The target is cysteine dioxygenase from Bacillus subtilis: MELYECIQDIFGGLKNPSVKDLATSLKQIPNAAKLSQPYIKEPDQYAYGRNAIYRNNELEIIVINIPPNKETTVHDHGQSIGCAMVLEGKLLNSIYRSTGEHAELSNSYFVHEGECLISTKGLIHKMSNPTSERMVSLHVYSPPLEDMTVFEEQKEVLENS

The starting minibinder is: MTWKEEAIRRLYALQAALFDLQAFLRKKQKKSGSGKDAALMKKLYGELQEIIVDIGELLEELD

Predicted structure:
Amino acid sequence: MELYECIQDIFGGLKNPSVKDLATSLKQIPNAAKLSQPYIKEPDQYAYGRNAIYRNNELEIIVINIPPNKETTVHDHGQSIGCAMVLEGKLLNSIYRSTGEHAELSNSYFVHEGECLISTKGLIHKMSNPTSERMVSLHVYSPPLEDMTVFEEQKEVLENS
Amino acid sequence: MTWKEEAIRRLYALQAALFDLQAFLRKKQKKSGSGKDAALMKKLYGELQEIIVDIGELLEELD
């Protein structure tokens, strides 16, 4: 019925979950896009909306809203693993490799509604929305996010970009 | 690059290809009505998502 009740039932008993446990659990939320609507925030202090809606000792759950043409930083997740399920629109996930203080783009792909993006330890990535519609996703991180690093993106060759 | 770094890079490239195939199937499902092909596309779409998650577990082991 309520999103919090679903989250408590599905996630509340998880102990040291794997990325598969997290993905499976996200997919169990009935009508997740509908139930998440009241918790979608517009951007305030970031280029995107971010609402941490649940936290226990094992994990933290966050609703993300990336408006058209907005993006996150290039970052890692410290010691946390994670999974994100797209609820609305589509998400461009860009994977990076560290070159020291900078990060170099390695690969990119779109994640569509109902699909899950997997974050493992050591993953450096950026989430972006190059489309004309907002992107809303539901993220779980285990343990809760704590010591993220932000990287400077390595400048591309000067040409069309 | 270490063997783990190279394997991780290749596993992420495989996930990207799987997401691209899901996008193709998503478009084809919208154009298909009902029948055997539509059911097969839906099944394949779901199985590809499970493969993406399984690759995530492999990536987790390599961390």

All structures and effects described here are predictions from a model, and none has been verified by experiment.

The first mutant changes binder Arg9 to Asn, Ala23 to Lys and Arg26 to Ser, all in the first helix, and predicted binding is greatly reduced. In the parent, Arg26 lies against target His112 and hydrogen-bonds to the backbone of Glu113, while the other two residues only graze the target. The mutant cannot be placed reliably. Loss of Arg26 is a plausible cause, but the three mutations are not separated, and all are dropped.

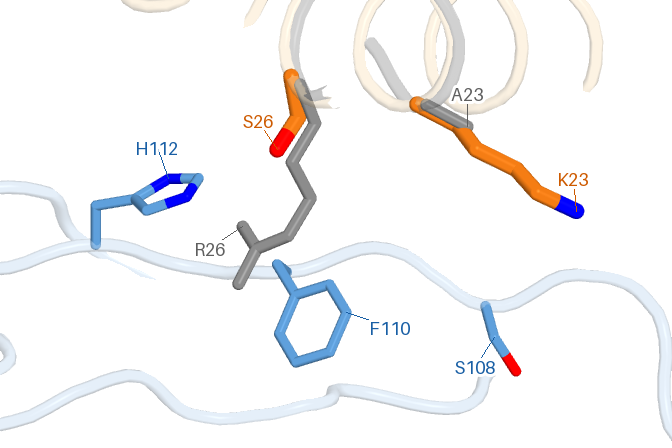
Arg26 to Ser and Ala23 to Lys near target Ser108, Phe110 and His112, with the parent overlaid on the mutant's pose (old side chains gray, new ones orange, target residues blue). In every panel, a dashed line is a polar contact in that particular model; a bond that most other predictions lack is treated as absent in the text.

Changing Gln49 to Met, in the binder's second helix, is strongly disfavored by the calculation. The glutamine rests against target Lys27, whereas the methionine mutant has no well-defined binding mode. The two side chains have similar reach, which suggests that the polar amide matters here. Gln49 stays.

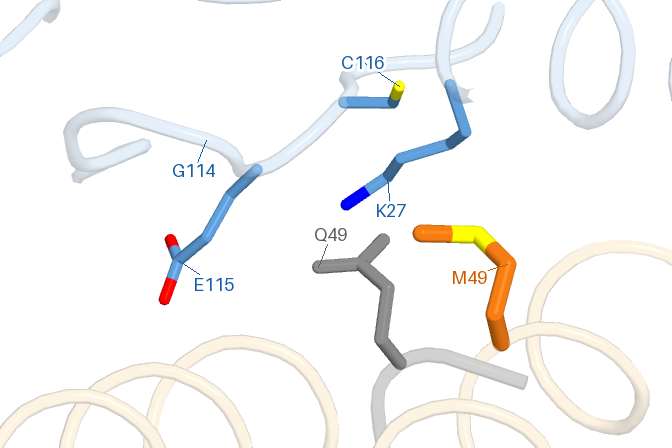
Gln49 to Met, with target Lys27, Gly114, Glu115 and Cys116.

At the binder's C-terminus, Asp63 to Asn is predicted to boost binding. Both residues touch target Lys121 and hydrogen-bond to its backbone, though the asparagine gives up contact with Thr120. Nearby, binder Glu57 gains contacts with target Ser18 and Val19, while binder Glu60 leaves them for Ile81. Removing a negative charge may let this acidic stretch settle more comfortably. The mutant becomes the parent.

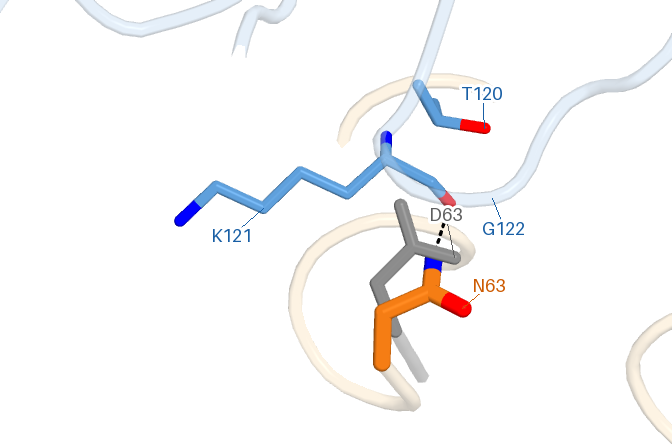
Asp63 to Asn beside target Thr120, Lys121 and Gly122.

With binder Arg9 to Glu, Asp20 to Arg and Glu50 to Asp, the modelled interaction gets stronger. None of the old residues has a lasting partner on the target. Glu9 now forms a salt bridge with target Arg97, and Arg20 hydrogen-bonds to target Asn107 and the backbone of Ser108. Asp50 remains free, and binder Tyr12 loses its hydrogen bond to target Thr120. Either charge reversal could explain the gain, and all three mutations are carried forward.

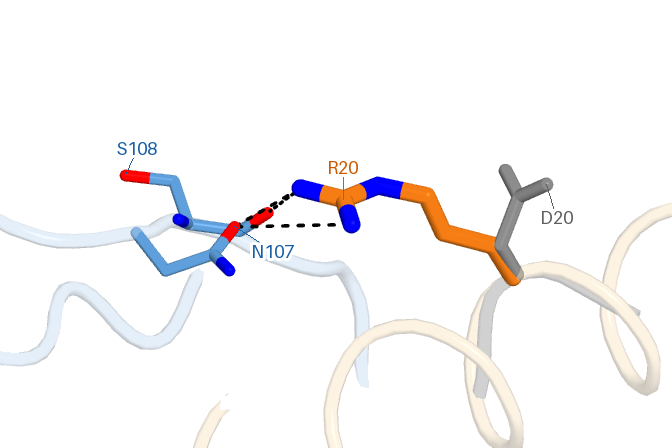
Asp20 to Arg, with target Asn107 and Ser108.

A mutant carrying Glu57 to Asp and Leu59 to Ile in the second helix is predicted to bind more tightly. Where Glu57 leans on target Lys20, Asp57 touches Val19 and hydrogen-bonds to the backbone of both Val19 and Lys20. The shorter side chain seems to hold its carboxylate at the start of a target helix, where backbone NH groups are typically exposed. Ile59 retains the leucine's contact with target Thr120, and binder Tyr12 regains its hydrogen bond there. Both mutations are kept.

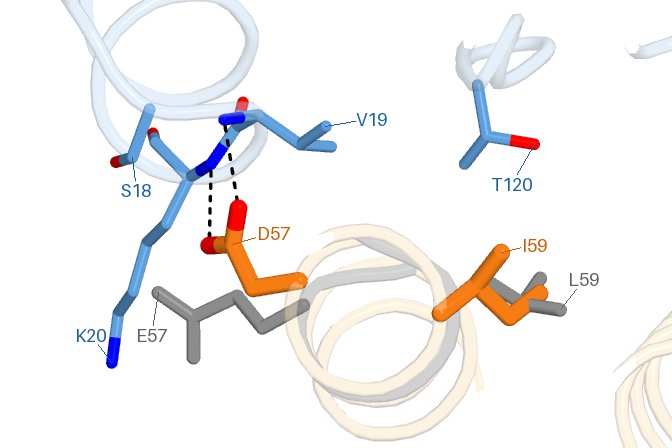
Glu57 to Asp and Leu59 to Ile, with target Ser18, Val19, Lys20 and Thr120.

Combining Tyr12 to Arg, Phe19 to His and Arg20 to Asn in the binder is predicted to diminish binding. Arg12 preserves the tyrosine's contacts with target Thr120 and Leu123 and adds a hydrogen bond to the backbone of Lys121. His19 stays against target Tyr109 but loses Val111, and Asn20 makes neither of the arginine's hydrogen bonds. Binder Gln49 also shifts from target Glu115 and Cys116 to Lys27. This mutant alone cannot show which change is costly, and the parent is retained.

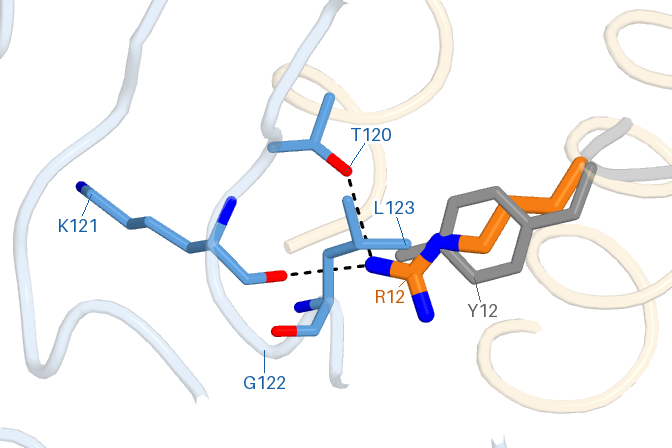
Tyr12 to Arg beside target Thr120, Lys121, Gly122 and Leu123.

When binder Arg20 to Asn is made alone, predicted binding is essentially unchanged. The hydrogen bonds to target Asn107 and Ser108 disappear, as does the salt bridge from binder Glu9 to target Arg97, so these links appear dispensable. The preceding loss therefore probably involves position 12, position 19 or the combination. The parent keeps Arg20.

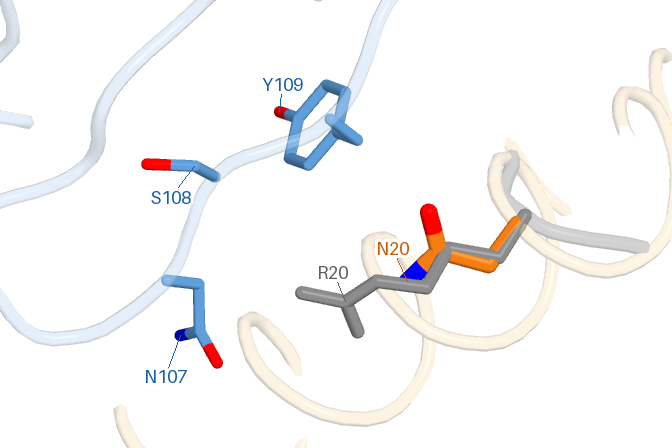
Arg20 to Asn, with target Asn107, Ser108 and Tyr109.

The modelled interaction gets much weaker with binder Ala16 to Leu, Gln22 to Asn and Gln49 to Val. In the parent, Ala16 fits against target Asn107 and Tyr109, Gln22 skims Glu115, and Gln49 contacts Glu115 and hydrogen-bonds to the backbone of Cys116. No dependable arrangement emerges for the mutant, which is set aside. Leucine may be too bulky for the alanine's place, and valine, like methionine, removes the amide at position 49, but neither effect is isolated.

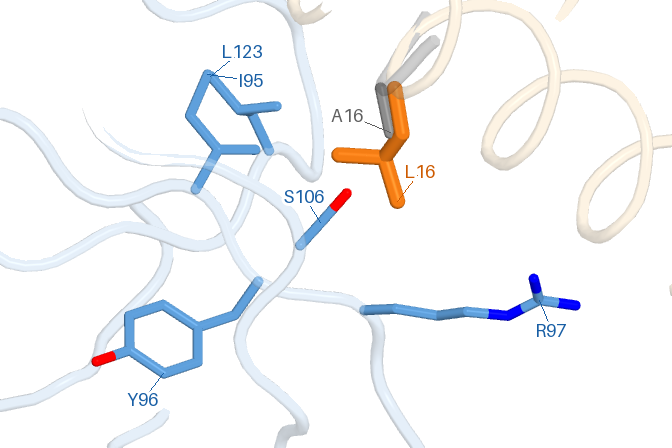
Ala16 to Leu, with the parent overlaid on the mutant's pose near target Ile95, Tyr96, Arg97, Ser106 and Leu123.

Binder Phe19 to His, Ala23 to Ser and Leu58 to Ile are together slightly favored by the calculation. His19 again keeps a ring against target Tyr109 while losing Val111, Ser23 only brushes target Phe110 and His112, and position 58 stays out of contact. The salt bridge from binder Asp54 to target Lys20 is lost. The contacts do not explain the small gain, but all three mutations pass into the parent. Tolerance of His19 here casts suspicion on the earlier Tyr12 to Arg.

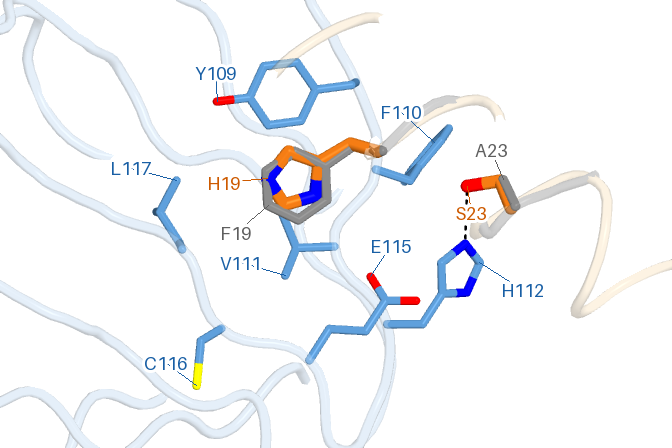
Phe19 to His and Ala23 to Ser, with target residues including Tyr109, Phe110, Val111 and His112.

A binder with Tyr12 to Ser, Arg20 to Trp and Ile59 to Tyr is predicted to bind far more weakly. Ser12 loses the tyrosine's hydrogen bond to target Thr120 and its contact with Leu123. Trp20 still bonds to the backbone of target Ser108 and trades Asn107 for Tyr109, while Tyr59 remains on Thr120. Removal of the Tyr12 ring is a likely cause, although added bulk at the other two positions may contribute. None of these mutations is kept.

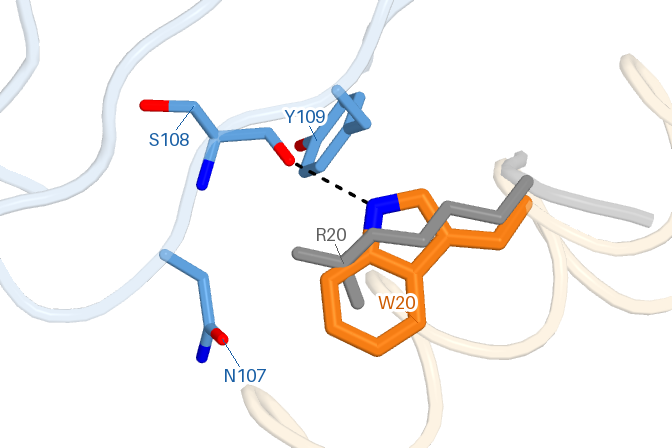
Arg20 to Trp, with target Asn107, Ser108 and Tyr109.

With Leu14 to Ile, Gln22 to Ile and Lys27 to Tyr in the binder's first helix, predicted binding is slightly improved. Positions 14 and 27 have no persistent target contact before or after. Ile22 largely withdraws from target Glu115, binder Tyr45 loses its hold on the same residue, and binder Arg26 loses its hydrogen bond to target Glu113. These losses offer no reason for the improvement. The mutant becomes the parent.

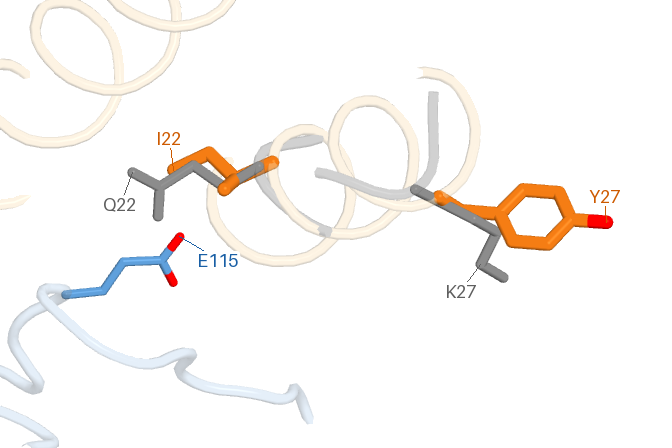
Binder Gln22 to Ile and Lys27 to Tyr, with target Glu115.

The calculation disfavors the combination of binder Glu9 to Gln, His19 to Met and Ser23 to Asn. Gln9 replaces the salt bridge to target Arg97 with a hydrogen bond. Met19 reaches target Val111 as well as Tyr109, and Asn23 keeps the serine's hydrogen bond to His112 while adding one to the backbone of Phe110. However, binder Arg20 and Gln49 lose hydrogen bonds to target Asn107 and Cys116, respectively. The added contacts apparently do not repay what is disturbed, and the parent stands.

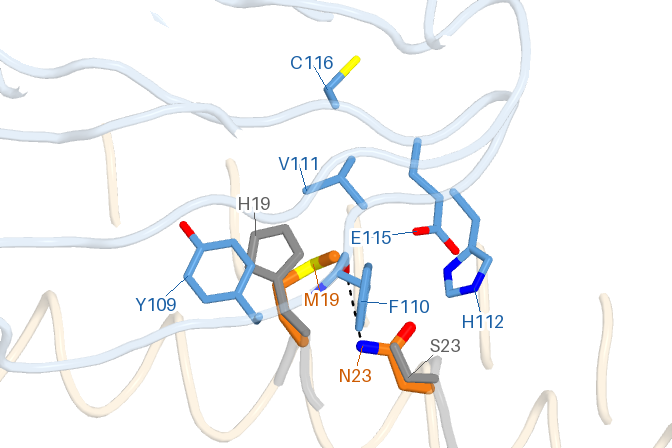
His19 to Met and Ser23 to Asn, with target residues including Tyr109, Phe110, Val111 and His112.

Tyr45 to Arg, in the binder's second helix, is predicted to boost binding slightly. The tyrosine has no stable partner in this parent, whereas the arginine forms a salt bridge with target Glu115. That pairing probably supplies the gain, perhaps tempered by the loss of the hydrogen bond from binder Gln49 to target Cys116. Arg45 is carried forward.

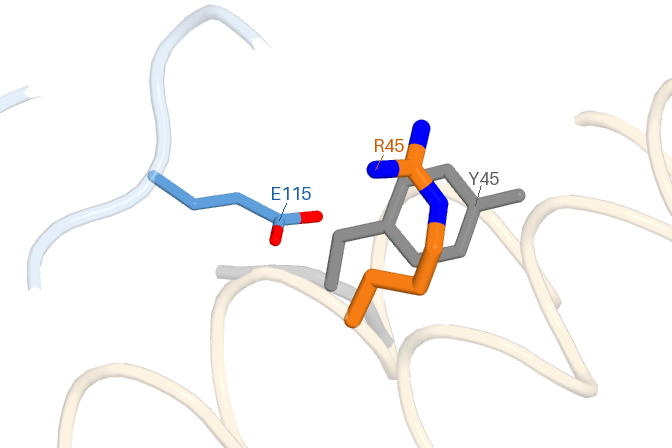
Tyr45 to Arg, with target Glu115.

On changing binder Gly56 to Tyr, the modelled interaction gets much weaker. The glycine lies just within reach of target Val19, Ile118 and Thr120. Tyrosine presses against the latter two and hydrogen-bonds to the backbone of Ile118, but binder Val53 loses target Val19 and Ala23, and binder Gln49 loses Glu115. The ring seems to act as a wedge that lifts the second helix, and Gly56 is retained.

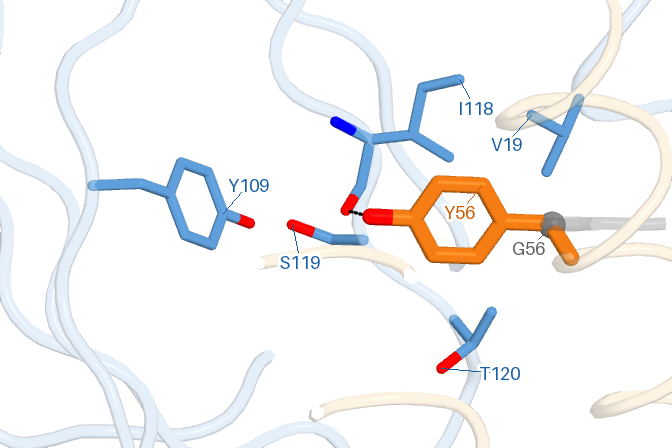
Gly56 to Tyr, with target Val19, Tyr109, Ile118, Ser119 and Thr120.

The best design is thus the parent that acquires Arg45, and it is predicted to bind far more tightly than the starting minibinder: MTWKEEAIERLYAIQAALHRLISFLRYKQKKSGSGKDAALMKKLRGELQDIIVDIGDIIEELN

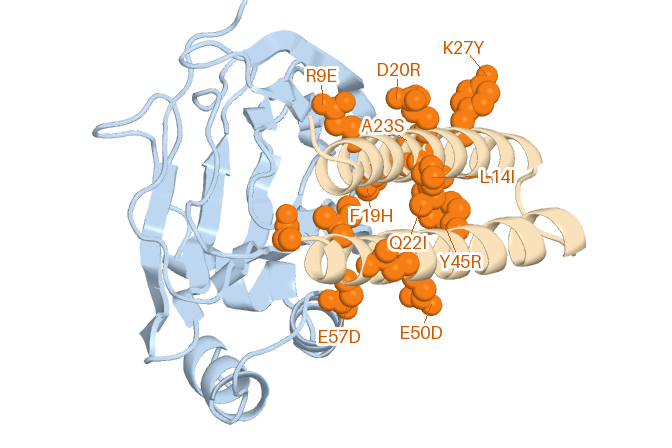
The final complex, with the target pale blue, the binder pale orange and the side chains that differ from the start as orange spheres.

Against this target, the predictions favor a first helix with Tyr12 against target Ile95, Thr120 and Leu123, a small Ala16 against Asn107 and Tyr109, and a ring at position 19, His or Phe, on Tyr109. On the second helix they favor Gln49 beside target Glu115, a compact hydrophobic Val53 on Val19, Lys20 and Ala23, and glycine at position 56. Beyond these, a short acidic Asp57 meets the backbone of target Val19 and Lys20, Ile59 covers Thr120, and a neutral Asn63 bonds to the backbone of Lys121.

Complementary charges surround these contacts in the final model. Binder Arg26 and Arg45 pair with target Glu115, while binder Glu9, Asp50, Asp54 and Glu60 pair with target Arg97, Lys27, Lys20 and Lys121, respectively, though not every pair need be essential. The clearest things to avoid are methionine at position 49 and a large ring at position 56. Replacing Tyr12 or Arg26 and enlarging Ala16 also appear unfavorable, on the evidence of combined mutations only. Overall, the predictions favor side chains that let both helices stay seated over those that merely add contacts.